# Mutating a minibinder against a DUF2203 protein

The target was a DUF2203 domain-containing protein from Gemmatimonadota, and its sequence here may cover just one domain.

Target sequence: MKIFTLGEANGALPLVRRIVADVRDEYDAWRQVMARYEIIAAGTRAYLGEDPHEVALRQELAERATRLDGLLEEIRAIGCELKDFELGLVDFYALLDDRLVFLCWRLGEPRIEYWHEVDAGVAGRQPVNQTQFPGILP

Starting binder sequence: MSESGKELAEFYEEADELVEEYDREEEEGDDGVDEILEKLEELADEAEEKLEKGDPTYLLMVYYLYVIIEFRRRRRRRRRR

This is the structural model for those sequences.
């Protein structure tokens, strides 16, 4: 488990932002293919044997899911946790007065500006300030 | 490197093999198709266990497997009429 200072987390953010945007895009694409697959599955025609259209959609779903898994591994390798695919919520472990907390960032935010208790989630977000996190001058 | 247990790619490979087997058996008179559906359901249960560990990718796998299974159940119900 990597513990981030606010500076380290913000320093990782350009890379994290790119990966999280790719996760969101790949997830959206996967959902669109699944919707097409569900239309075929809901159809009233009896169809025996292999349907090449269904096969192609199954293969695309698997390929996109494999790419998504690779992106999630990249996030884990940085040491942060992606909490929500659609919102692009990412948590970084940090210390506040010797207590483990999350620095919290959401896709679309320009920098890390919030923290929350490890069990509170985004609903418990509080603004960071320089006196709370090491390496930040008032 | 992946941890112990089945990786996501292995779930897709197994699902694809079972679906191909199902469709082949269905064309040939379908004595084994119910057993293949049971194997697909077991695979979905395994994916649900992975999902409980907090990896949201397994939500995609669970949904995918349920749609595949229901598609085949609907075809089977129509043929049994």
């Amino acid at each position: 488990m990597k513990i981030f200072t606010l500076g380290e987390a913000n320093g990782a953010l350009p890379l994290v932002r790119r990966i999280v945007a790719d996760v969101r895009d790949e997830y959206d694409a996967w959902r669109q293919v699944m919707a097409r697959y569900e239309i075929i599955a809901a159809g009233t025609r009896a169809y025996l044997g292999e349907d090449p259209h269904e096969v192609a959609l199954r293969q695309e779903l698997a390929e996109r899911a494999t790419r998504l898994d690779g992106l999630l591994e990249e996030i884990r390798a940085i040491g942060c946790e992606l909490k929500d695919f659609e919102l692009g919520l990412v948590d970084f472990y940090a210390l506040l007065d010797d207590r483990l907390v999350f620095l919290c960032w959401r896709l679309g935010e320009p920098r890390i500006e919030y923290w929350h208790e490890v069990d509170a989630g985004v609903a418990g977000r509080q603004p960071v300030n320089q006196t709370q996190f090491p390496g930040i001058l008032p | 490197m992946s941890e112990s247990g089945k990786e996501l790619a292995e779930f897709y490979e197994e699902a694809d093999e079972l679906v191909e087997e199902y469709d082949r058996e269905e064309e040939e008179g379908d004595d084994g198709v119910d057993e293949i559906l049971e194997k697909l359901e077991e695979l979905a249960d395994e994916a649900e266990e992975k999902l409980e560990k907090g990896d949201p990718t397994y939500l995609l796998m669970v949904y995918y497997l349920y749609v595949i299974i229901e598609f085949r159940r609907r075809r089977r119900r129509r043929r049994r009429r």

Nothing was measured in a laboratory: every structure and every outcome below is a computed prediction.

## Trial 1: E70->R

The mutation E70->R, in the binder's third helix, was predicted to improve binding over the starting design. Neither glutamate nor arginine made a lasting contact here, so direct contacts did not explain the gain. Nearby, binder F71 shifted away from target I40 and E54 toward A42, and binder I68 left target R58. Reversing the charge may have suited the neighborhood of the acidic target E38. This variant became the incumbent, the design on which subsequent mutations were made.

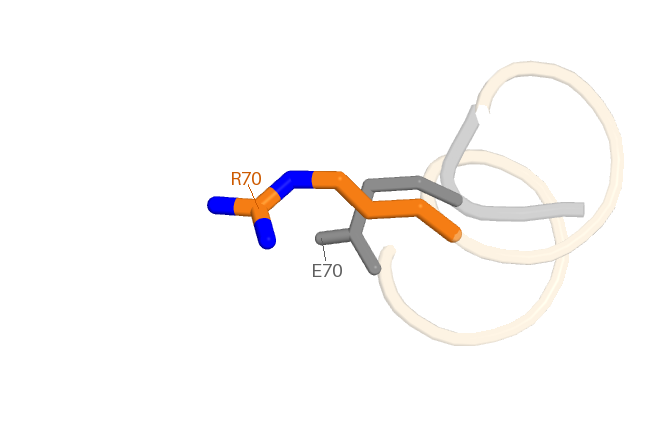
E70->R, with no target residue near enough to draw; close-ups show the old side chain in gray, the new one in orange and target residues in blue. In every panel, a dashed line is a polar contact in that particular model; a bond that most other predictions lack is treated as absent in the text.

## Trial 2: R72->S and R75->K

With R72->S and R75->K, both in helix 3, predicted binding was sharply reduced. Binder R72 had formed a salt bridge with target E54, despite lying near the positive target R58. The short, neutral serine made no stable contact, and position 75 had none before or after. Binder I68 also lost its packing against target Y37. The missing salt bridge was a plausible cause, although neither mutation was tried alone. Both were discarded.

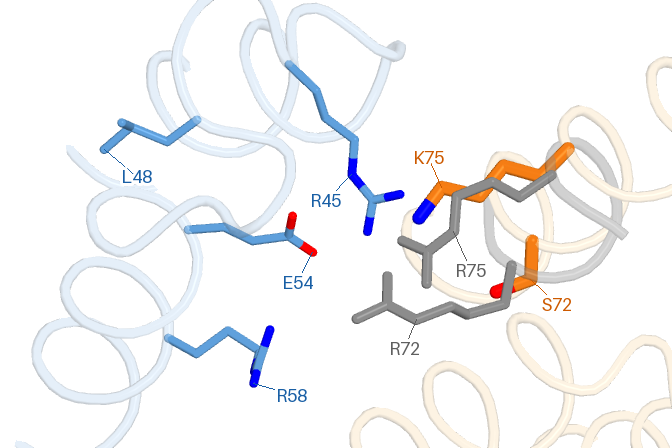
R72->S and R75->K, with target R45, L48, E54 and R58.

## Trial 3: Y12->K, E26->Q, Y63->K and F71->M

The combination of Y12->K, E26->Q, Y63->K and F71->M was expected to be a far weaker binder. No reliable complex emerged, so only the old contacts could be read. Binder Y12 had rested on target A62 and A65, Y63 on target W30 and M34, and F71 on target A41 and A42, while binder E26 only grazed target L48. Putting charged lysines against largely nonpolar surfaces was probably costly, but the individual effects could not be separated. The incumbent stayed.

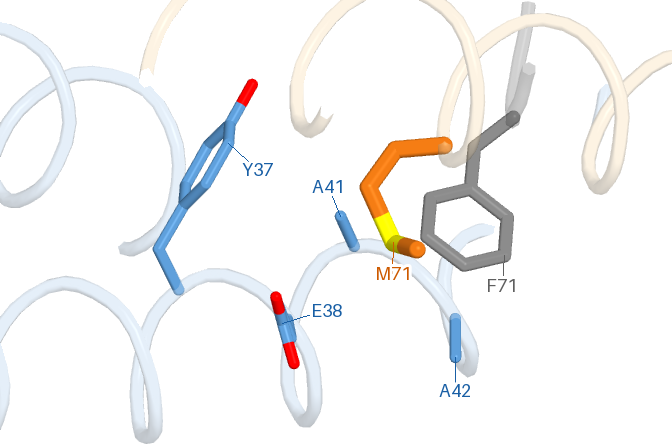
F71->M, with target Y37, E38, A41 and A42.

## Trial 4: Y63->F

On its own, Y63->F in helix 3 was predicted to impair binding severely, and the variant could not be placed on the target with confidence. The tyrosine had packed against target W30 and M34 and hydrogen-bonded to target E38. Phenylalanine keeps the ring but lacks the hydroxyl, which suggested that, in this particular design, the ring relied on that polar link to sit well. The mutation was rejected.

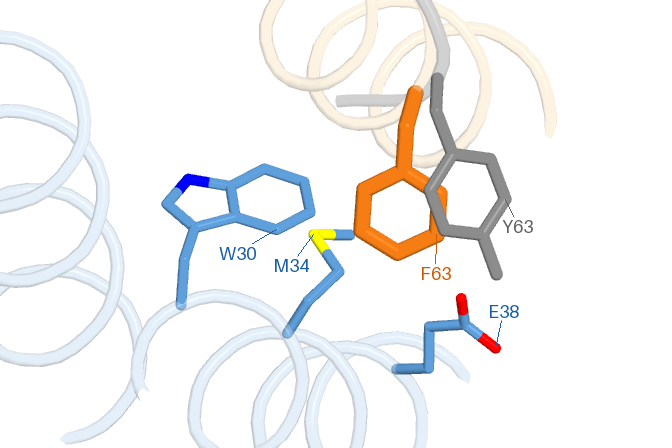
Y63->F laid onto the incumbent's pose, with target W30, M34 and E38.

## Trial 5: L60->A

The predicted effect of L60->A was strongly negative. Binder L60, in helix 3, had nestled among target Y27, W30, L68 and F85, a cluster of aromatic and aliphatic side chains. With alanine, no dependable binding mode was found. A lone methyl group probably left this hydrophobic pocket unfilled, marking the leucine as a likely anchor. It was retained.

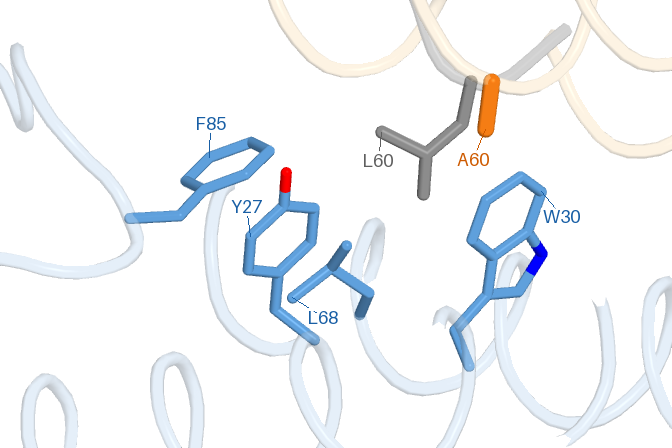
L60->A laid onto the incumbent's pose, with target Y27, W30, L68 and F85.

## Trial 6: T57->V and F71->I

The variant carrying T57->V and F71->I, both in helix 3, was predicted to bind much more tightly. Binder T57 had touched target L72, whereas valine, similar in shape but without a hydroxyl, lay against target D69. At position 71, phenylalanine had covered target A41 and A42, and isoleucine settled against E38 and A41. Binder S4 gained a hydrogen bond to target D69, while binder Y63 lost its bond to target E38, which was evidently dispensable in this setting.

The branched nonpolar side chains may have let the helix seat better, though neither could be credited separately. Both passed into the new incumbent.

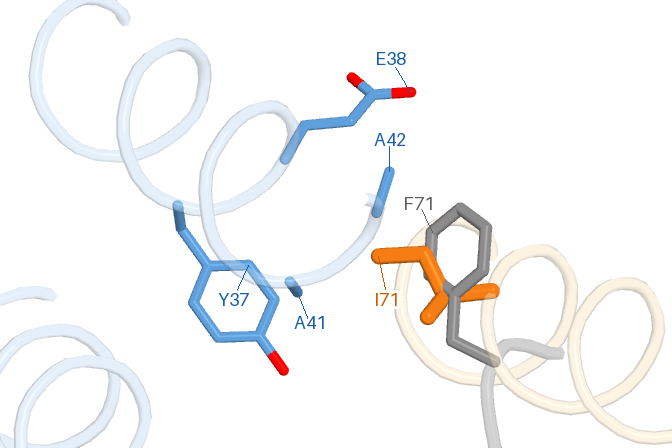
F71->I, with target Y37, E38, A41 and A42.

## Trial 7: L8->H

L8->H, in the binder's first helix, was predicted to impair binding. Leucine had packed against target A65 and D69. Histidine stayed on D69 and hydrogen-bonded to it, but no longer packed on A65, and binder S4 lost its own bond to D69. The new hydrogen bond apparently did not repay the loss of leucine's nonpolar fit. The incumbent kept L8.

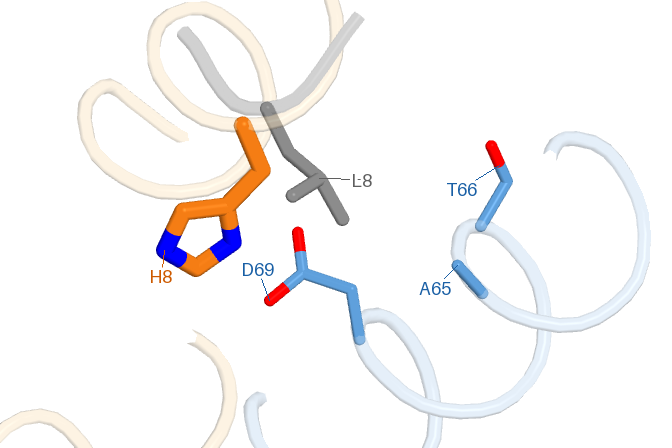
L8->H, with target A65, T66 and D69.

## Trial 8: L8->H, V19->E, L60->K and Y64->D

Predicted binding was greatly reduced by L8->H, V19->E, L60->K and Y64->D together, and no trustworthy complex was obtained. Besides the L8 contacts, the set disturbed binder V19 against target R58, binder L60 in its hydrophobic pocket, and binder Y64 against target M34, R58 and L61. Burying a charge means stripping away its water, so lysine at 60 and aspartate at 64 were likely liabilities, though this trial isolated neither. None of the mutations was kept.

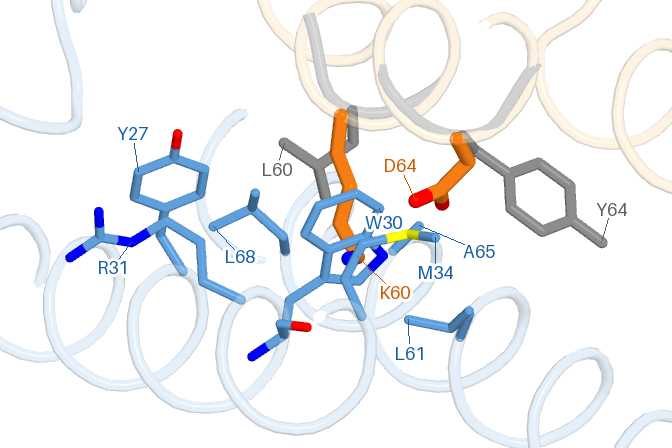
L60->K and Y64->D laid onto the incumbent's pose, with target Y27, W30, R31, M34, L61, A65 and L68.

## Trial 9: R74->K

After R74->K in helix 3, predicted binding was essentially unchanged. Neither side chain held a persistent contact with the target, and the positive charge was conserved, which probably explained the tolerance. At the far end of the interface, binder S2 slipped off target E73 and the backbone of binder G5 lost its hydrogen bond to target D69, with no evident cost. The incumbent was not replaced.

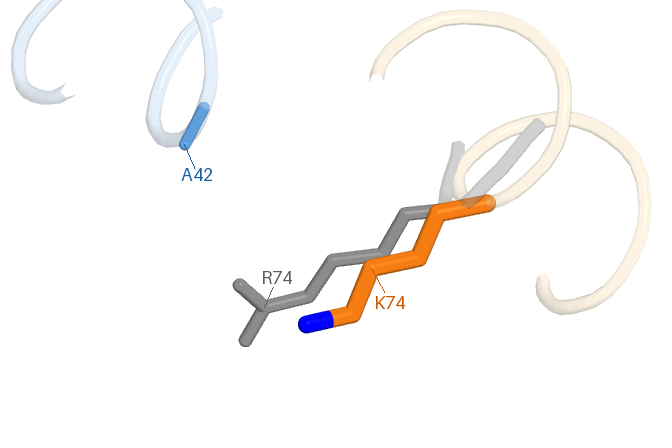
R74->K, with target A42.

## Trial 10: G5->A and V57->I

The pair G5->A and V57->I had no appreciable predicted effect. In helix 1, alanine merely brushed target D69, where the glycine backbone had made a hydrogen bond. In helix 3, the larger isoleucine kept valine's contact with target D69 and also reached target L68 and L72. These changes may have offset each other, or each may have mattered little. Neither mutation was carried forward.

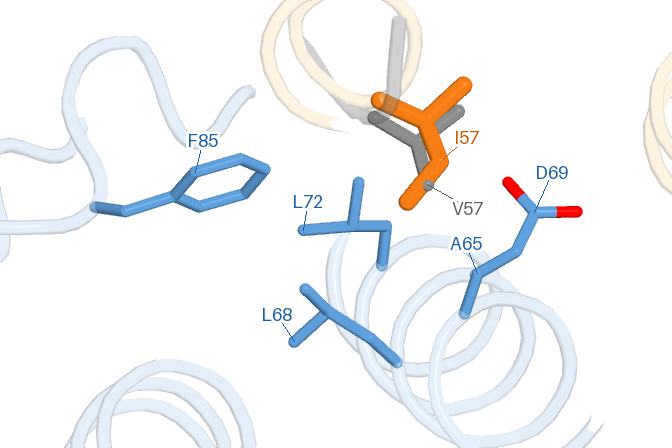
V57->I, with target A65, L68, D69, L72 and F85.

## Trial 11: Y12->M and R79->Y

Y12->M with R79->Y was expected to bind about as well as the incumbent. Methionine at 12 kept the tyrosine's contact with target A62 but not A65, and binder L8 also drew away from A65. Near the binder's C-terminus, Y79 made only glancing contact with target R45, where arginine had held no stable contact. A new salt bridge between binder E20 and target R58 may have compensated for the lost packing. An aromatic ring at 12 did not seem essential, but the incumbent remained.

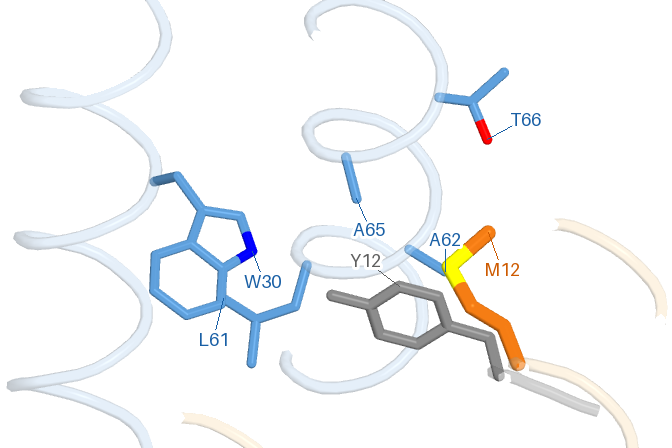
Y12->M, with target W30, L61, A62, A65 and T66.

## Trial 12: V19->W, E20->Y, Y63->M and Y64->Q

Together, V19->W, E20->Y, Y63->M and Y64->Q were predicted to impair binding heavily, leaving the binder's placement uncertain. Binder V19 and Y64 had both leaned on target R58, with Y64 also covering target M34 and L61. Binder Y63 had packed on target W30 and M34, and binder E20 had sat near the like-charged target E50. Tryptophan may have crowded position 19, and glutamine may have been too polar for 64, but no single mutation could be blamed. The set was dropped.

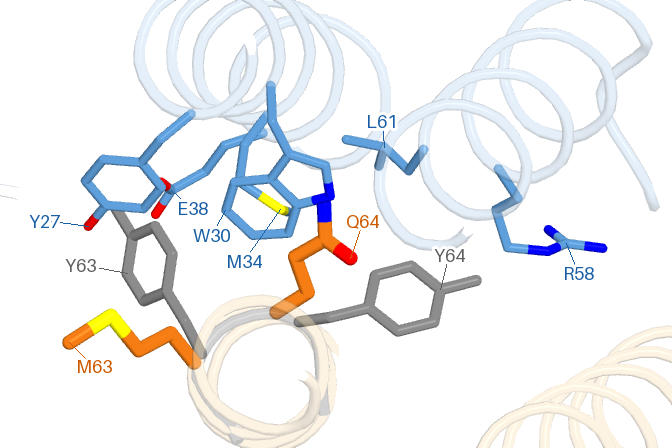
Y63->M and Y64->Q laid onto the incumbent's pose, with target Y27, W30, M34, E38, R58 and L61.

## Trial 13: E13->K, E27->A, P56->L and Y63->M

Predicted binding was improved by E13->K, E27->A, P56->L and Y63->M. Early in helix 3, binder P56 had touched only target F85, whereas leucine extended along target L82, K83, D84 and F85. Binder M63 kept the packing on target W30 but gave up M34. Position 13 had no lasting contact in either form, and binder A27 only skimmed target A46, Y47 and G49. Binder S2 now hydrogen-bonded to target E73.

Leucine's wider reach was an appealing explanation, though it was not tested alone. Methionine was evidently acceptable at 63 in this company, so the previous trial's result probably involved its other mutations. All four entered the new incumbent.

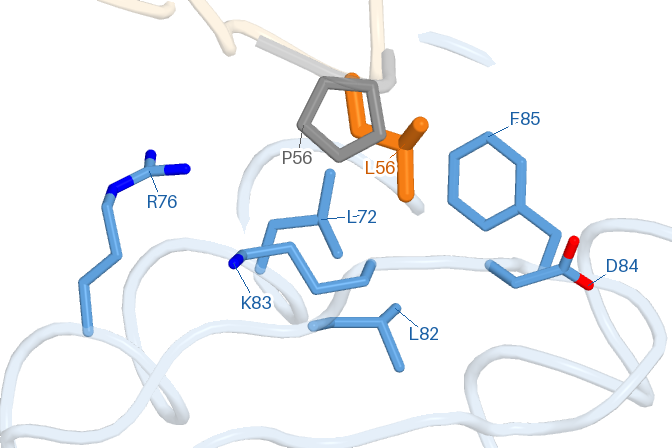
P56->L, with target L72, R76, L82, K83, D84 and F85.

## Trial 14: L8->A

With L8->A, the design was predicted to bind more weakly. Alanine lost leucine's packing on target A65 and scarcely reached target D69, and the hydrogen bond from binder S4 to D69 disappeared. Histidine had caused the same losses at A65 and S4. The two results suggested that a sizeable aliphatic side chain here steadied the start of helix 1 on the target. Leucine stayed.

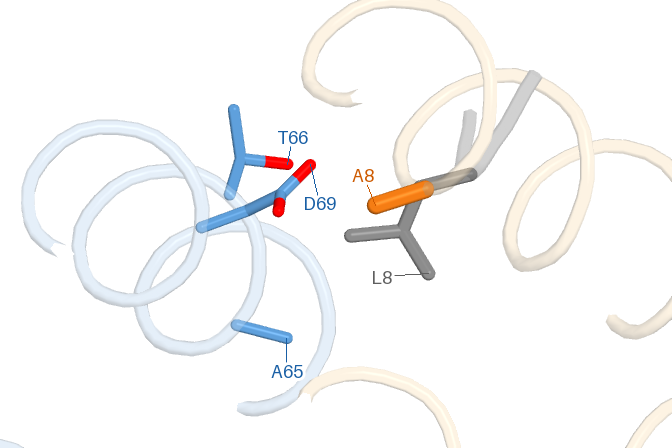
L8->A, with target A65, T66 and D69.

## Trial 15: E20->R

E20->R, in helix 1, left predicted binding about the same. The glutamate had lain near the negative target E50. Arginine packed against E50 and formed a salt bridge with it, but came close to the positive target R58. With both charges nearby on the target, the reversal may simply have traded one repulsion for another. It was not adopted.

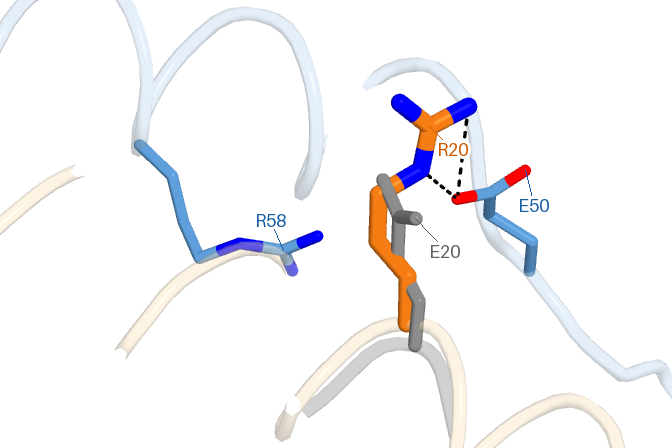
E20->R, with target E50 and R58.

## Trial 16: D16->E, D23->E, E26->Q and L56->F

The predicted effect of D16->E, D23->E, E26->Q and L56->F was strongly negative. Binder E16 preserved the salt bridge to target R58, binder E23 lay against the like-charged target E50 rather than near E54, and binder Q26 loosened the contact with target A46. Binder F56 still touched target L82, K83 and F85 but lost D84.

Elsewhere, binder L59 came off target F85 and binder I68 off target Y37. New salt bridges, from binder R72 to target E50 and binder R75 to target E54, did not rescue the variant. The rigid ring at 56 may have displaced helix 3, but the other mutations could also have been responsible. The incumbent stood.

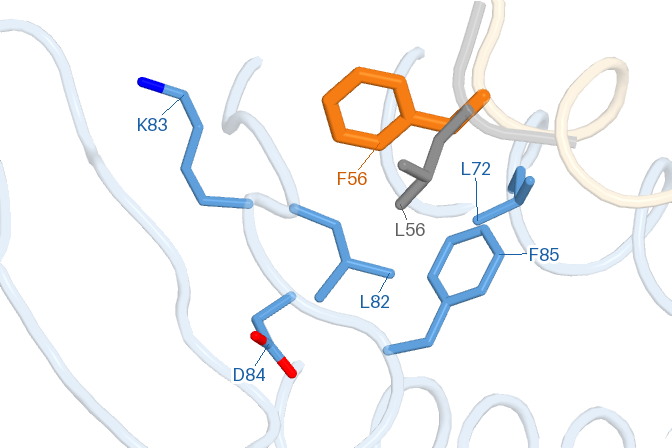
L56->F, with target L72, L82, K83, D84 and F85.

## The final design

The best design came from trial 13 and carried E13->K, E27->A, P56->L, T57->V, Y63->M, E70->R and F71->I. It was expected to be a much stronger binder than the starting design, and its interface was predicted with confidence.

Final binder sequence: MSESGKELAEFYKEADELVEEYDREEAEGDDGVDEILEKLEELADEAEEKLEKGDLVYLLMVMYLYVIIRIRRRRRRRRRR

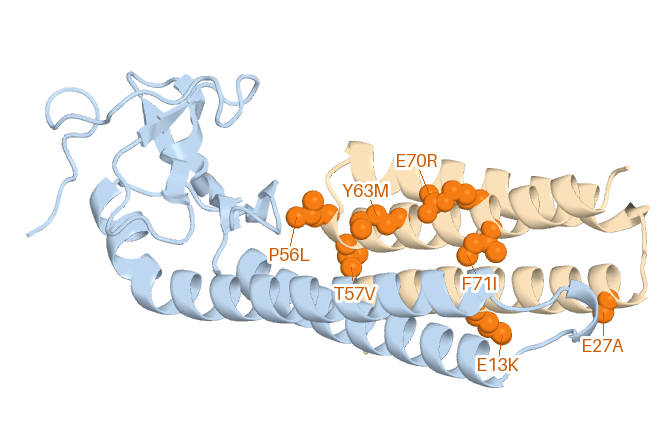
The whole final complex, with the target in pale blue, the binder in pale orange and the side chains that differ from the start as orange spheres.

## What this target wants from a binder

The predictions favored a largely nonpolar face on binder helix 3. The clearest requirement was leucine at 60, filling the pocket of target Y27, W30, A65, L68 and F85. Binder Y64 covered target M34, R58 and L61, and was replaced only in combinations that fared badly. Aliphatic residues at 56, 57 and 71 belonged to favorable combinations, with L56 along target L82 to F85, V57 on target D69 and I71 on target E38 and A41. Position 63, against target W30, accepted tyrosine or methionine depending on the surrounding sequence.

In helix 1, the predictions favored leucine at 8 against target A65 and D69, and tolerated tyrosine or methionine at 12. Around this core, the final model paired binder D16 with target R58, binder R70 with target E38 and binder R72 with target E54. Of these, only arginine at 70 was shown by a single mutation to improve predicted binding.

The predictions argued against shrinking L8 or L60, putting histidine at 8, or simply removing the hydroxyl of Y63. Combinations that placed charges on the nonpolar face, removed R72 or included phenylalanine at 56 also fared poorly. An added hydrogen bond or salt bridge did not reliably improve predicted binding, particularly when hydrophobic packing was lost along the way.